# Antibody substitutions against an Actinomadura helix-turn-helix domain protein

The target was a helix-turn-helix domain protein from Actinomadura.

Target sequence (residues named without a prefix): MSDRHDPDSISGEPTDDATNELRVYTVLEVAELLGVSRDTVFALLRTGELRSIRIRERGRRVTHGQLRAYLKRREDAADSDSA

Starting antibody Fv (heavy chain H: and light chain L:, each numbered sequentially): VH: QVQLQQSGSELVRPGASVKLSCKASGYTFTRYQLHWVKQRPGQGLEWIGTIIPLLDIAYYDEKFKNKATLTVDTSSSTAFMQLSSLTSEDSAVYFCTRLQGGQLGPYSLDYWGQGTLVTVSA VL: QAVVTQESALTTSPGETVTLTCRSSTGAVTTSKYANWVQEKPDHFFTGLIGDTNNRVPGVPARFSGSLIGHKAALTITGAQTEDESVYFCALLTLLQLVFGGGTKLTVL

Computed backbone of the complex, before any changes:
Amino acid sequence: MSDRHDPDSISGEPTDDATNELRVYTVLEVAELLGVSRDTVFALLRTGELRSIRIRERGRRVTHGQLRAYLKRREDAADSDSA
Amino acid sequence: QVQLQQSGSELVRPGASVKLSCKASGYTFTRYQLHWVKQRPGQGLEWIGTIIPLLDIAYYDEKFKNKATLTVDTSSSTAFMQLSSLTSEDSAVYFCTRLQGGQLGPYSLDYWGQGTLVTVSA
Amino acid sequence: QAVVTQESALTTSPGETVTLTCRSSTGAVTTSKYANWVQEKPDHFFTGLIGDTNNRVPGVPARFSGSLIGHKAALTITGAQTEDESVYFCALLTLLQLVFGGGTKLTVL
Repeated sequence: MSDRHDPDSISGEPTDDATNELRVYTVLEVAELLGVSRDTVFALLRTGELRSIRIRERGRRVTHGQLRAYLKRREDAADSDSA
Repeated sequence: QVQLQQSGSELVRPGASVKLSCKASGYTFTRYQLHWVKQRPGQGLEWIGTIIPLLDIAYYDEKFKNKATLTVDTSSSTAFMQLSSLTSEDSAVYFCTRLQGGQLGPYSLDYWGQGTLVTVSA
Repeated sequence: QAVVTQESALTTSPGETVTLTCRSSTGAVTTSKYANWVQEKPDHFFTGLIGDTNNRVPGVPARFSGSLIGHKAALTITGAQTEDESVYFCALLTLLQLVFGGGTKLTVL
């Protein structure tokens, strides 16, 4: 029984594409979305493969656009060679 | 309770397209990867692709890039897979499954839909 | 493209310990592949058993365990039961991609 104060709906997160474009993600959230460890996400950030911003007082965040751009670049690289 | 409820069986003609659905309930649909899997009679499992609903980005196995299109409707917590230019090789049962992840959580294909049978008539 | 290989069939007896394995053509299976084990029961009924190498899905009996052994992912059934007769698939996860093994038919006699 988990009581984490999630909104109680299946769609408790923003569902509007325009609203999603404003969203930023923590490293933990990126790891969960990509299905990888936090260490993997930190490595991507360190190498610059995944871009990020700093938000005053809150620290490093990955924007929705930065995450989508990373994934599109990775898809394009896979298409151009036999990964 | 987590459920992935898939649409009913399809009987279609060669060359047509079909759109299958997978309705999720009991969890935050947008947070988790949803994977689509094919099983032909007497065969093992083939991964078709995945979609991350919150990001609306899909990845496909090379064999399915020109066959399958994955989309979502987050307002109804429903994922879709369209199969185009159907041939007899597309006759199979198709499944959706989620990739569970907790905070630092175990990445598990814990819940599976019941499958949708697609039969492409000769 | 990675090829994931499993034993095609194994036979065991009630009460015995049996281990199914999962090998990758690209090299050793490590924790970074997040190995999954999935059971197929009759009528295309799939359920997850193990995720992330060794994490039992809630509700799965304790006799099922996952591990890495000799560069392979492994599913061990300690004290096999007749209802464990099923097909077992391993799946290896890389970024946004899965590769399934061919499945192991387990017979319990």

All structures and binding effects described here came from computation, not from experiment.

## Trial 1. L:Thr94

Aspartate was put in place of L:Thr94, a CDR-L3 residue with no consistent contact with the target. The substitution was predicted to be beneficial, and the variant replaced the starting design as the parent sequence, the best so far and the basis for the next trial.

L:Asp94 made no consistent contact either, but the binding orientation shifted. H:Arg31 no longer sat near the like-charged Arg23, and L:Leu95 left Tyr70. Any benefit was probably indirect, and the contacts did not establish its cause.

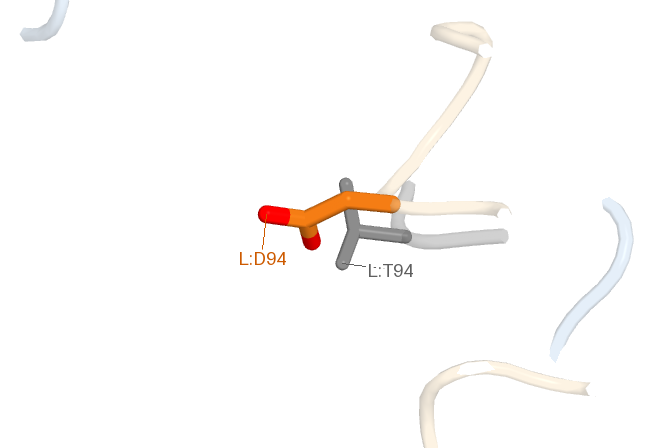
Aspartate in place of L:Thr94, with the old side chain gray and the new one orange; target residues are blue in the close-ups, but none is near enough to appear here. Dashes in these pictures mark polar contacts in a single prediction; a bond that most other predictions lack is treated as absent in the text.

## Trial 2. H:Ile52

H:Ile52 in CDR-H2, which packed against Leu33, was changed to arginine. The variant ranked far lower than the parent sequence.

The model found no reliable binding arrangement. A long, charged side chain was probably a poor partner for leucine, since burying a charge strips away its water without compensation.

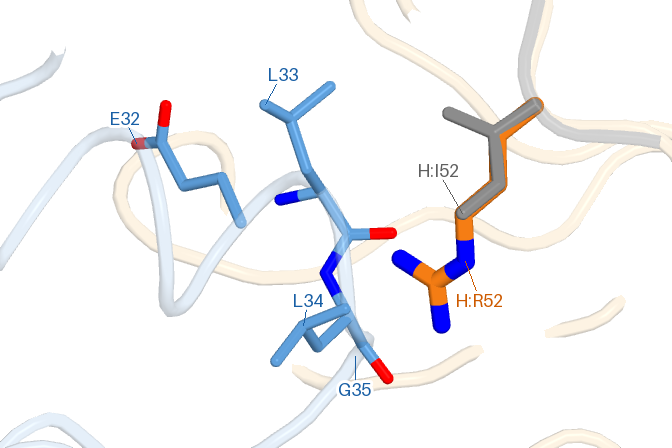
Arginine in place of H:Ile52, overlaid on the earlier complex beside Glu32, Leu33, Leu34 and Gly35.

## Trial 3. H:Leu54

Tyrosine took the place of H:Leu54, a CDR-H2 residue resting on Arg23, Tyr25 and Leu33. By the model, this design was much less likely to bind.

Its position on the target was too uncertain for contacts to be assigned. Tyrosine retains much hydrophobic surface, so the difficulty may have been fitting a longer, rigid ring into a space suited to leucine.

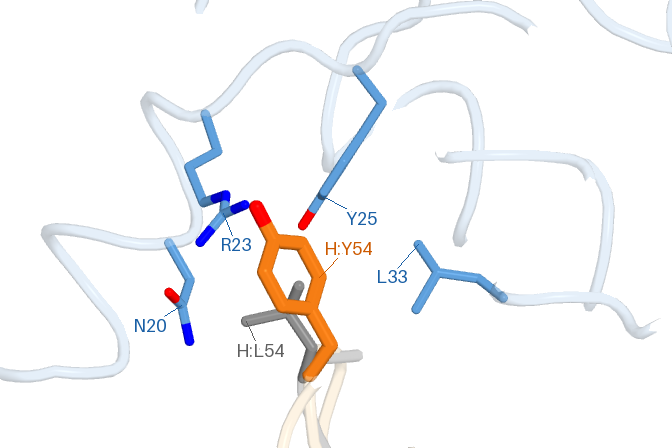
Tyrosine in place of H:Leu54, superimposed on the earlier complex with Asn20, Arg23, Tyr25 and Leu33.

## Trial 4. H:Leu55

The next CDR-H2 residue, H:Leu55, lay against Tyr25 and Leu67, and its backbone hydrogen-bonded to Arg68. Glutamine in its place was predicted to be strongly deleterious.

No dependable complex emerged. Glutamine can offer the same backbone hydrogen bond, so the likelier cause was a polar amide standing where leucine had covered nonpolar surface.

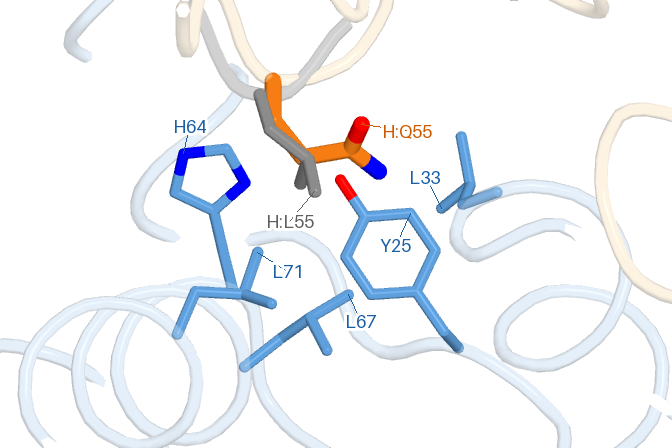
Glutamine in place of H:Leu55, overlaid on the earlier complex with Tyr25, Leu33, His64, Leu67 and Leu71.

## Trial 5. H:Ile52

Tyrosine was tried in place of H:Ile52, the CDR-H2 partner of Leu33. This design ranked far below the parent sequence.

Again the antibody could not be placed with confidence. Since both a charged and an uncharged large residue had fared badly here, charge alone was an insufficient explanation. The site probably required a compact hydrophobic side chain.

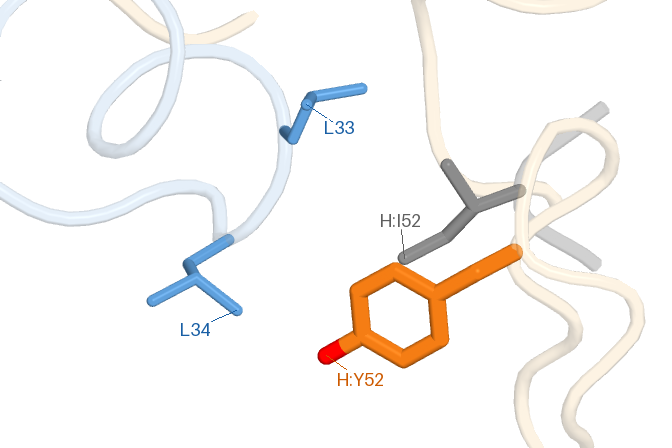
Tyrosine in place of H:Ile52, shown with Leu33 and Leu34.

## Trial 6. H:Leu34 and H:Gln103

Methionine replaced H:Leu34 in CDR-H1, and leucine replaced H:Gln103 in CDR-H3. H:Leu34 had no regular target contact, whereas H:Gln103 leaned on Leu28. Together the substitutions were predicted to be deleterious.

H:Met34 stayed off the target, while H:Leu103 packed against both Leu28 and Arg38. That added contact did not explain the decline, and neither substitution could be singled out as responsible.

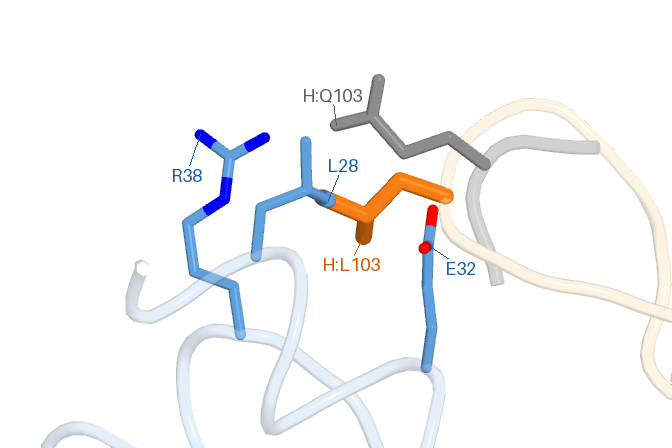
Leucine in place of H:Gln103, shown with Leu28, Glu32 and Arg38.

## Trial 7. H:Tyr59

In CDR-H2, H:Tyr59 packed against Leu71 and Glu75 and hydrogen-bonded to the Leu71 backbone. With arginine in its place, the design ranked higher and became the parent sequence.

H:Arg59 preserved these interactions and added a salt bridge to Glu75. Arginine probably suited the site because its aliphatic stem could lie along the helix while its guanidinium group paired with the carboxylate.

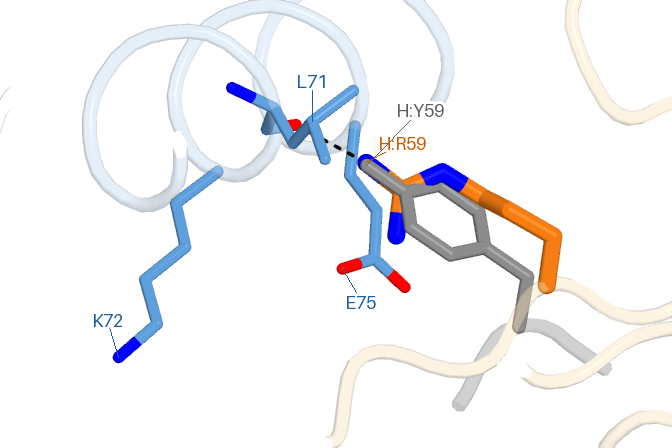
Arginine in place of H:Tyr59, shown with Leu71, Lys72 and Glu75.

## Trial 8. H:Tyr107

Arginine was substituted for H:Tyr107 in CDR-H3, which covered Gly35 and Val36 and hydrogen-bonded to the backbones of Ala31 and Val36. The predicted effect was neutral, and the parent sequence was retained.

H:Arg107 kept the packing but not the hydrogen bonds. Elsewhere, H:Tyr32 reached Glu32, L:Tyr34 packed on Ser37, and L:Leu95 regained Tyr70. Meanwhile H:Asp56 lost its backbone bond to Arg68, H:Arg59 its packing on Leu71, and L:Leu96 its contact with Leu34. These gains and losses may have offset one another.

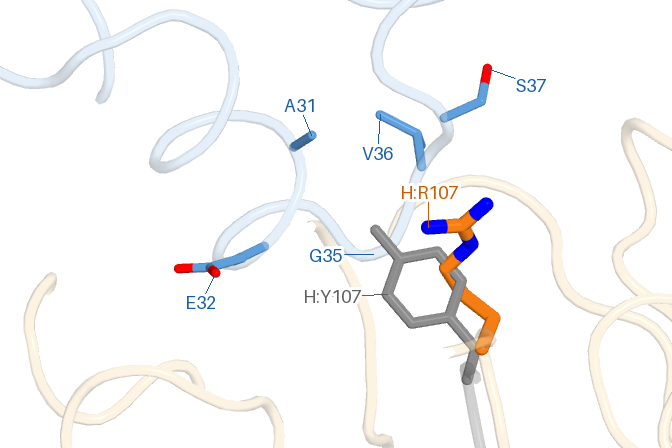
Arginine in place of H:Tyr107, shown with Ala31, Glu32, Gly35, Val36 and Ser37.

## Trial 9. H:Leu54 and H:Asp56

Two CDR-H2 substitutions were combined: phenylalanine in place of H:Leu54, which contacted Arg23, Tyr25 and Leu33, and serine in place of H:Asp56, whose backbone bonded to Arg68. The model judged the variant much less likely to bind.

It yielded no trustworthy binding geometry. The result resembled that of tyrosine at H:54 and was consistent with a poor fit for aromatic rings, although the serine could also have contributed.

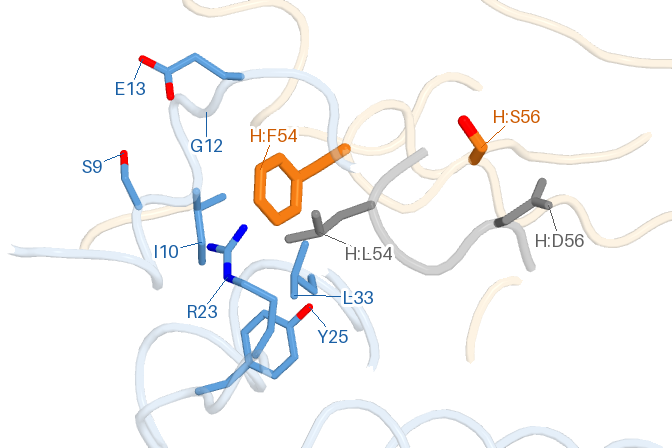
Phenylalanine in place of H:Leu54 and serine in place of H:Asp56, with target residues including Glu13, Arg23, Tyr25 and Leu33.

## Trial 10. H:Ile57 and L:Leu96

Valine replaced H:Ile57, which packed against Arg68 and Leu71 from CDR-H2, and methionine replaced L:Leu96, which touched Leu34 from CDR-L3. The pair was predicted to be beneficial, and both were carried into the new parent sequence.

H:Val57 kept the same partners, while L:Met96 lay against Leu71 rather than Leu34. H:Arg59 gave up its packing and hydrogen bond at Leu71 and came near the like-charged Arg74. A smaller branched residue and a flexible methionine may have fitted better around Leu71, but their separate contributions were unknown.

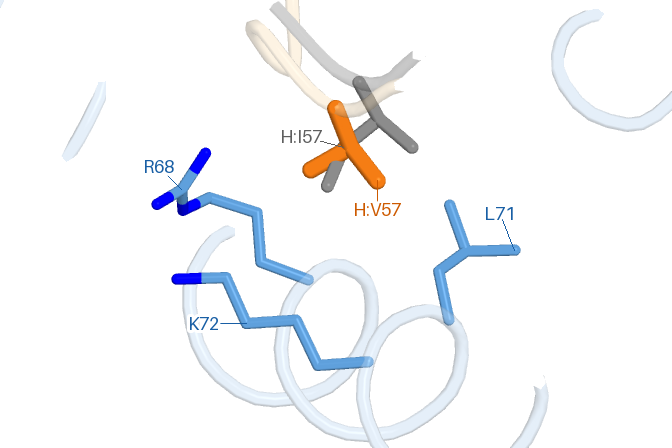
Valine in place of H:Ile57, shown with Arg68, Leu71 and Lys72.

## Trial 11. L:Leu95

L:Leu95 in CDR-L3 sat against Leu34 and Arg74. Glutamine in its place lowered the design's rank.

L:Gln95 hydrogen-bonded to Arg74 but lost the leucine's packing, and L:Met96 moved from Leu71 to Leu34. A hydrogen bond that must compete with water probably could not repay the lost hydrophobic contact.

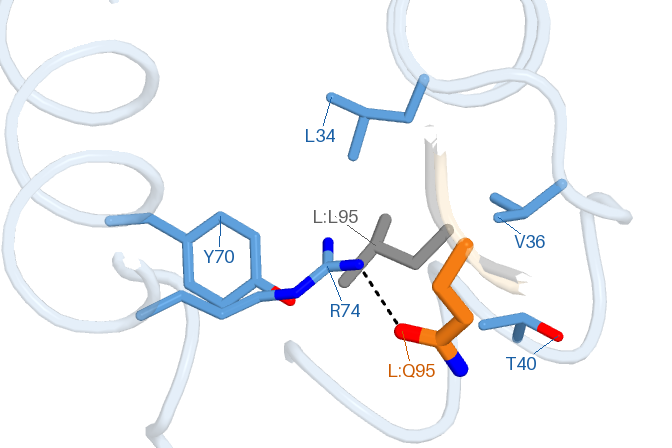
Glutamine in place of L:Leu95, shown with Leu34, Val36, Thr40, Tyr70 and Arg74.

## Trial 12. H:Arg31

Lysine was put in place of H:Arg31 in CDR-H1, which in this parent sequence formed a salt bridge with Glu29 and lay near Arg23. The ranking was essentially unchanged, and the lysine was not adopted.

H:Lys31 only grazed Leu33. An attraction and a repulsion had disappeared together, so they may have cancelled, or neither may have mattered much.

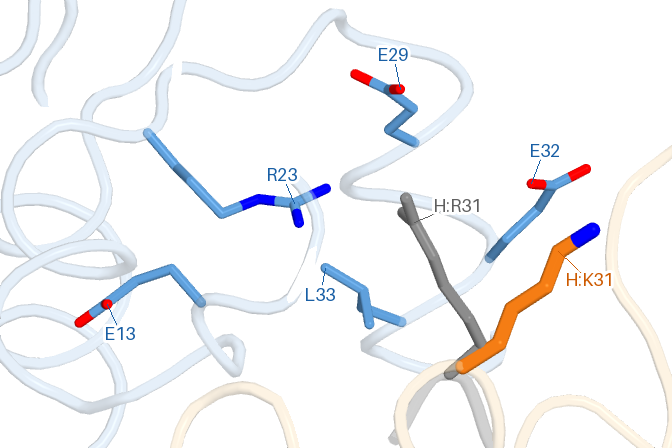
Lysine in place of H:Arg31, shown with Glu13, Arg23, Glu29, Glu32 and Leu33.

## Trial 13. H:Gln103

H:Gln103, whose backbone now hydrogen-bonded to Glu32, was replaced by glycine. By the model, the variant was less likely to bind.

H:Gly103 made only glancing contacts around Leu28, Ala31, Glu32 and Val36 to Arg38, and the hydrogen bond was gone. Glycine may have loosened CDR-H3. That would not explain the earlier leucine variant, so glutamine itself may have contributed, although that trial included another substitution.

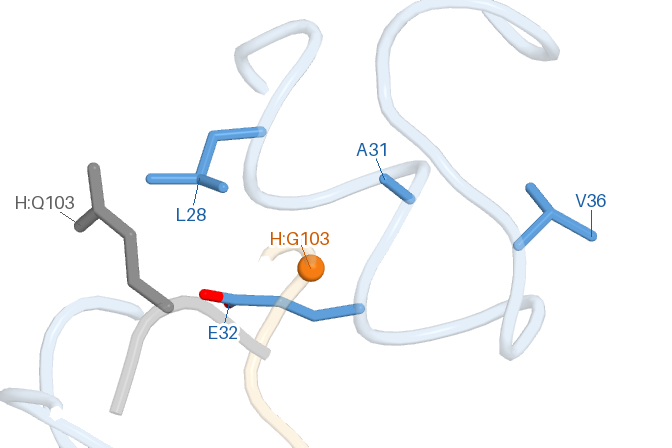
Glycine in place of H:Gln103, with the previous antibody overlaid on the new complex near Leu28, Ala31, Glu32 and Val36.

## Trial 14. H:Arg59

Tyrosine was restored in place of H:Arg59, which paired with Glu75 and lay close to Arg74. The reversion was predicted to be strongly deleterious.

H:Tyr59 still packed against Glu75 but could form no salt bridge, and it did not recover its original bond to Leu71. Together with trial 7, this suggested that pairing with Glu75 outweighed any repulsion from Arg74.

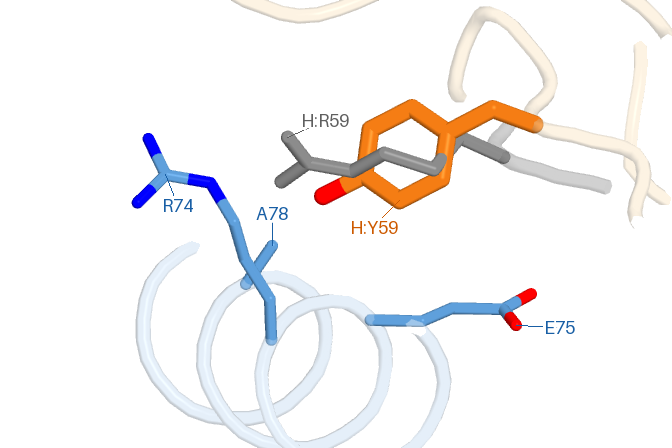
Tyrosine in place of H:Arg59, shown with Arg74, Glu75 and Ala78.

## Trial 15. H:Val57

Proline was introduced in place of H:Val57, the CDR-H2 residue lying on Arg68 and Leu71. The design ranked below the parent sequence.

H:Pro57 retained only Arg68. H:Leu55 picked up Leu71 and L:Met96 picked up Leu34, but H:Leu54 left Leu33, L:Leu95 left Leu34, and H:Asp56 lost its bond to Arg68. Proline's constrained backbone probably reshaped the loop and disturbed its neighbors.

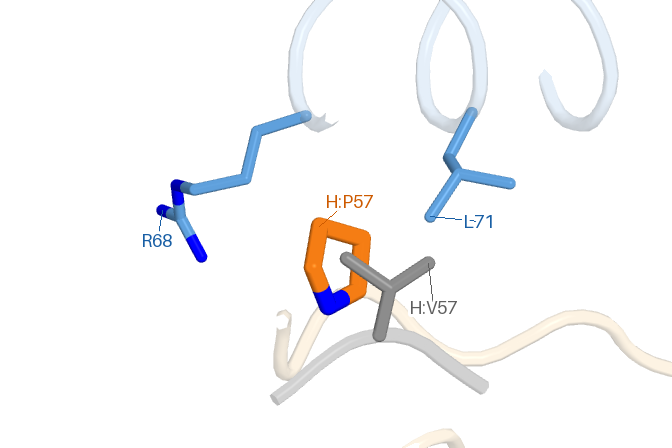
Proline in place of H:Val57, shown with Arg68 and Leu71.

## Trial 16. H:Thr30

Isoleucine took the place of H:Thr30, a CDR-H1 residue that merely brushed Leu33. The substitution was predicted to be neutral and was not kept.

H:Ile30 skimmed Thr15 and Arg23, and H:Arg31 lost its salt bridge to Glu29. As in trial 12, this edge of the interface appeared to contribute little.

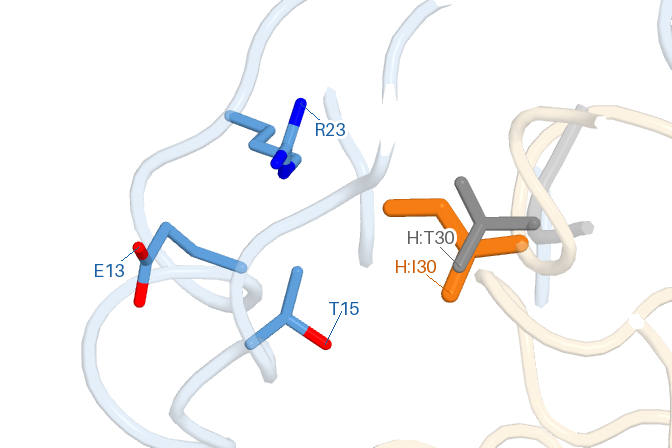
Isoleucine in place of H:Thr30, shown with Glu13, Thr15 and Arg23.

## Trial 17. H:Tyr107 and L:Leu95

Arginine in place of H:Tyr107 was combined with glutamine in place of L:Leu95. The tyrosine had covered Gly35 and Val36 and bonded to the Ala31 and Val36 backbones, and the leucine had packed against Leu34 and Arg74. The combination ranked lower.

H:Arg107 kept the packing and the bond to Val36, L:Gln95 bonded to Arg74, and H:Arg59 regained its bond to Leu71. However, the packing of L:Leu95 was lost, and L:Met96 left Leu71. The glutamine was the likelier cause, since it had been deleterious alone, whereas the arginine had been neutral in an earlier parent sequence.

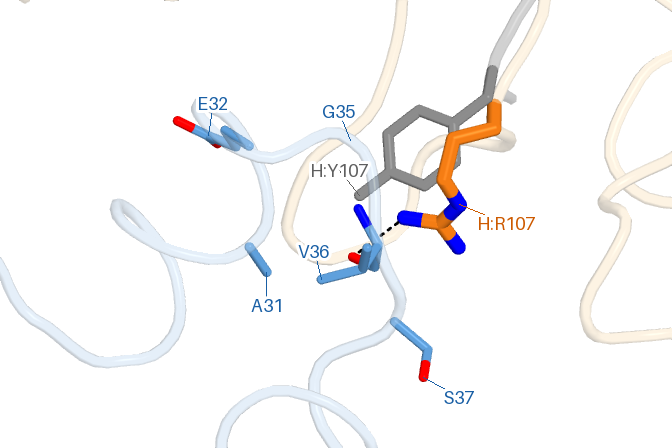
Arginine in place of H:Tyr107, shown with Ala31, Glu32, Gly35, Val36 and Ser37.

## Trial 18. H:Arg31 and L:Leu95

Lysine replaced H:Arg31, which paired with Glu29 near Arg23, and glutamine replaced L:Leu95, the partner of Leu34 and Arg74. The model rated this variant less likely to bind.

H:Lys31 scarcely reached Leu33, L:Gln95 only brushed Thr40, Tyr70 and Arg74, and L:Met96 again exchanged Leu71 for Leu34. Because lysine alone had been neutral, the loss of leucine's packing was again the probable cause.

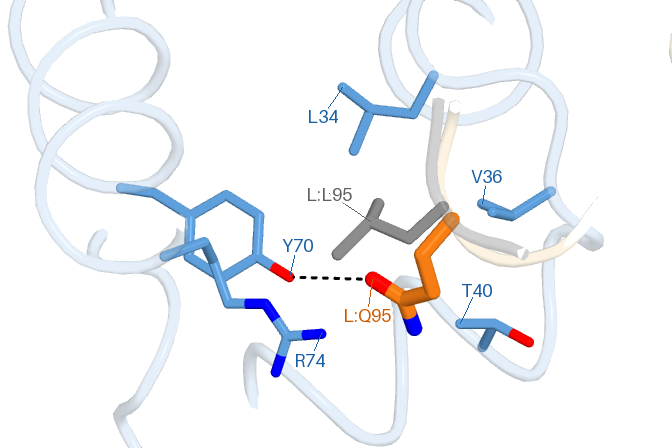
Glutamine in place of L:Leu95, shown with Leu34, Val36, Thr40, Tyr70 and Arg74.

## The final design and the target's preferences

The best design overall was the parent sequence from trial 10, carrying L:Asp94, H:Arg59, H:Val57 and L:Met96. It ranked far higher than the starting design, and its interface was predicted with confidence.

Final sequence: VH: QVQLQQSGSELVRPGASVKLSCKASGYTFTRYQLHWVKQRPGQGLEWIGTIIPLLDVARYDEKFKNKATLTVDTSSSTAFMQLSSLTSEDSAVYFCTRLQGGQLGPYSLDYWGQGTLVTVSA VL: QAVVTQESALTTSPGETVTLTCRSSTGAVTTSKYANWVQEKPDHFFTGLIGDTNNRVPGVPARFSGSLIGHKAALTITGAQTEDESVYFCALLDLMQLVFGGGTKLTVL

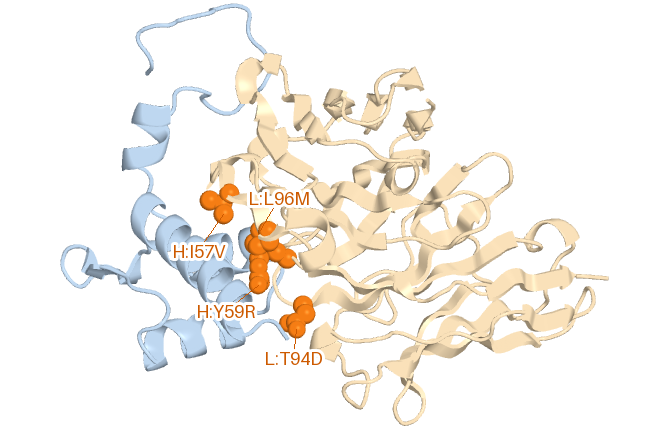
The whole final complex, with the target pale blue, the antibody pale orange and the side chains that differ from the start as orange spheres.

The predictions favored aliphatic side chains of moderate size over the target's hydrophobic surface: H:Ile52 on Leu33, H:Leu54 on Tyr25 and Leu33, H:Leu55 on Tyr25 and Leu67, and L:Leu95 on Leu34 and Arg74. H:Val57 and L:Met96 were favored as a pair around Leu71. The clearest polar preference was for arginine at H:59, opposite Glu75. Aspartate at L:94 was also favored, without any consistent contact.

Glutamine was preferred at H:103, near Glu32, while tyrosine and arginine ranked alike at H:107, over Gly35 and Val36. H:30 and H:31 tolerated the substitutions tried. The hydrogen bonds from H:Gln33 to the Leu33 and Leu34 backbones, the salt bridges from H:Lys65 to Glu75 and Asp79, and the contacts of L:Tyr34 with Val36 and Ser37 also supported the modelled interface, but these residues were never varied.

The predictions argued most strongly against large side chains at H:52, aromatic rings at H:54, a polar amide at H:55 and a return to tyrosine at H:59. They also disfavored proline at H:57, glycine at H:103 and glutamine at L:95, where a new hydrogen bond appeared to be a poor exchange for hydrophobic packing.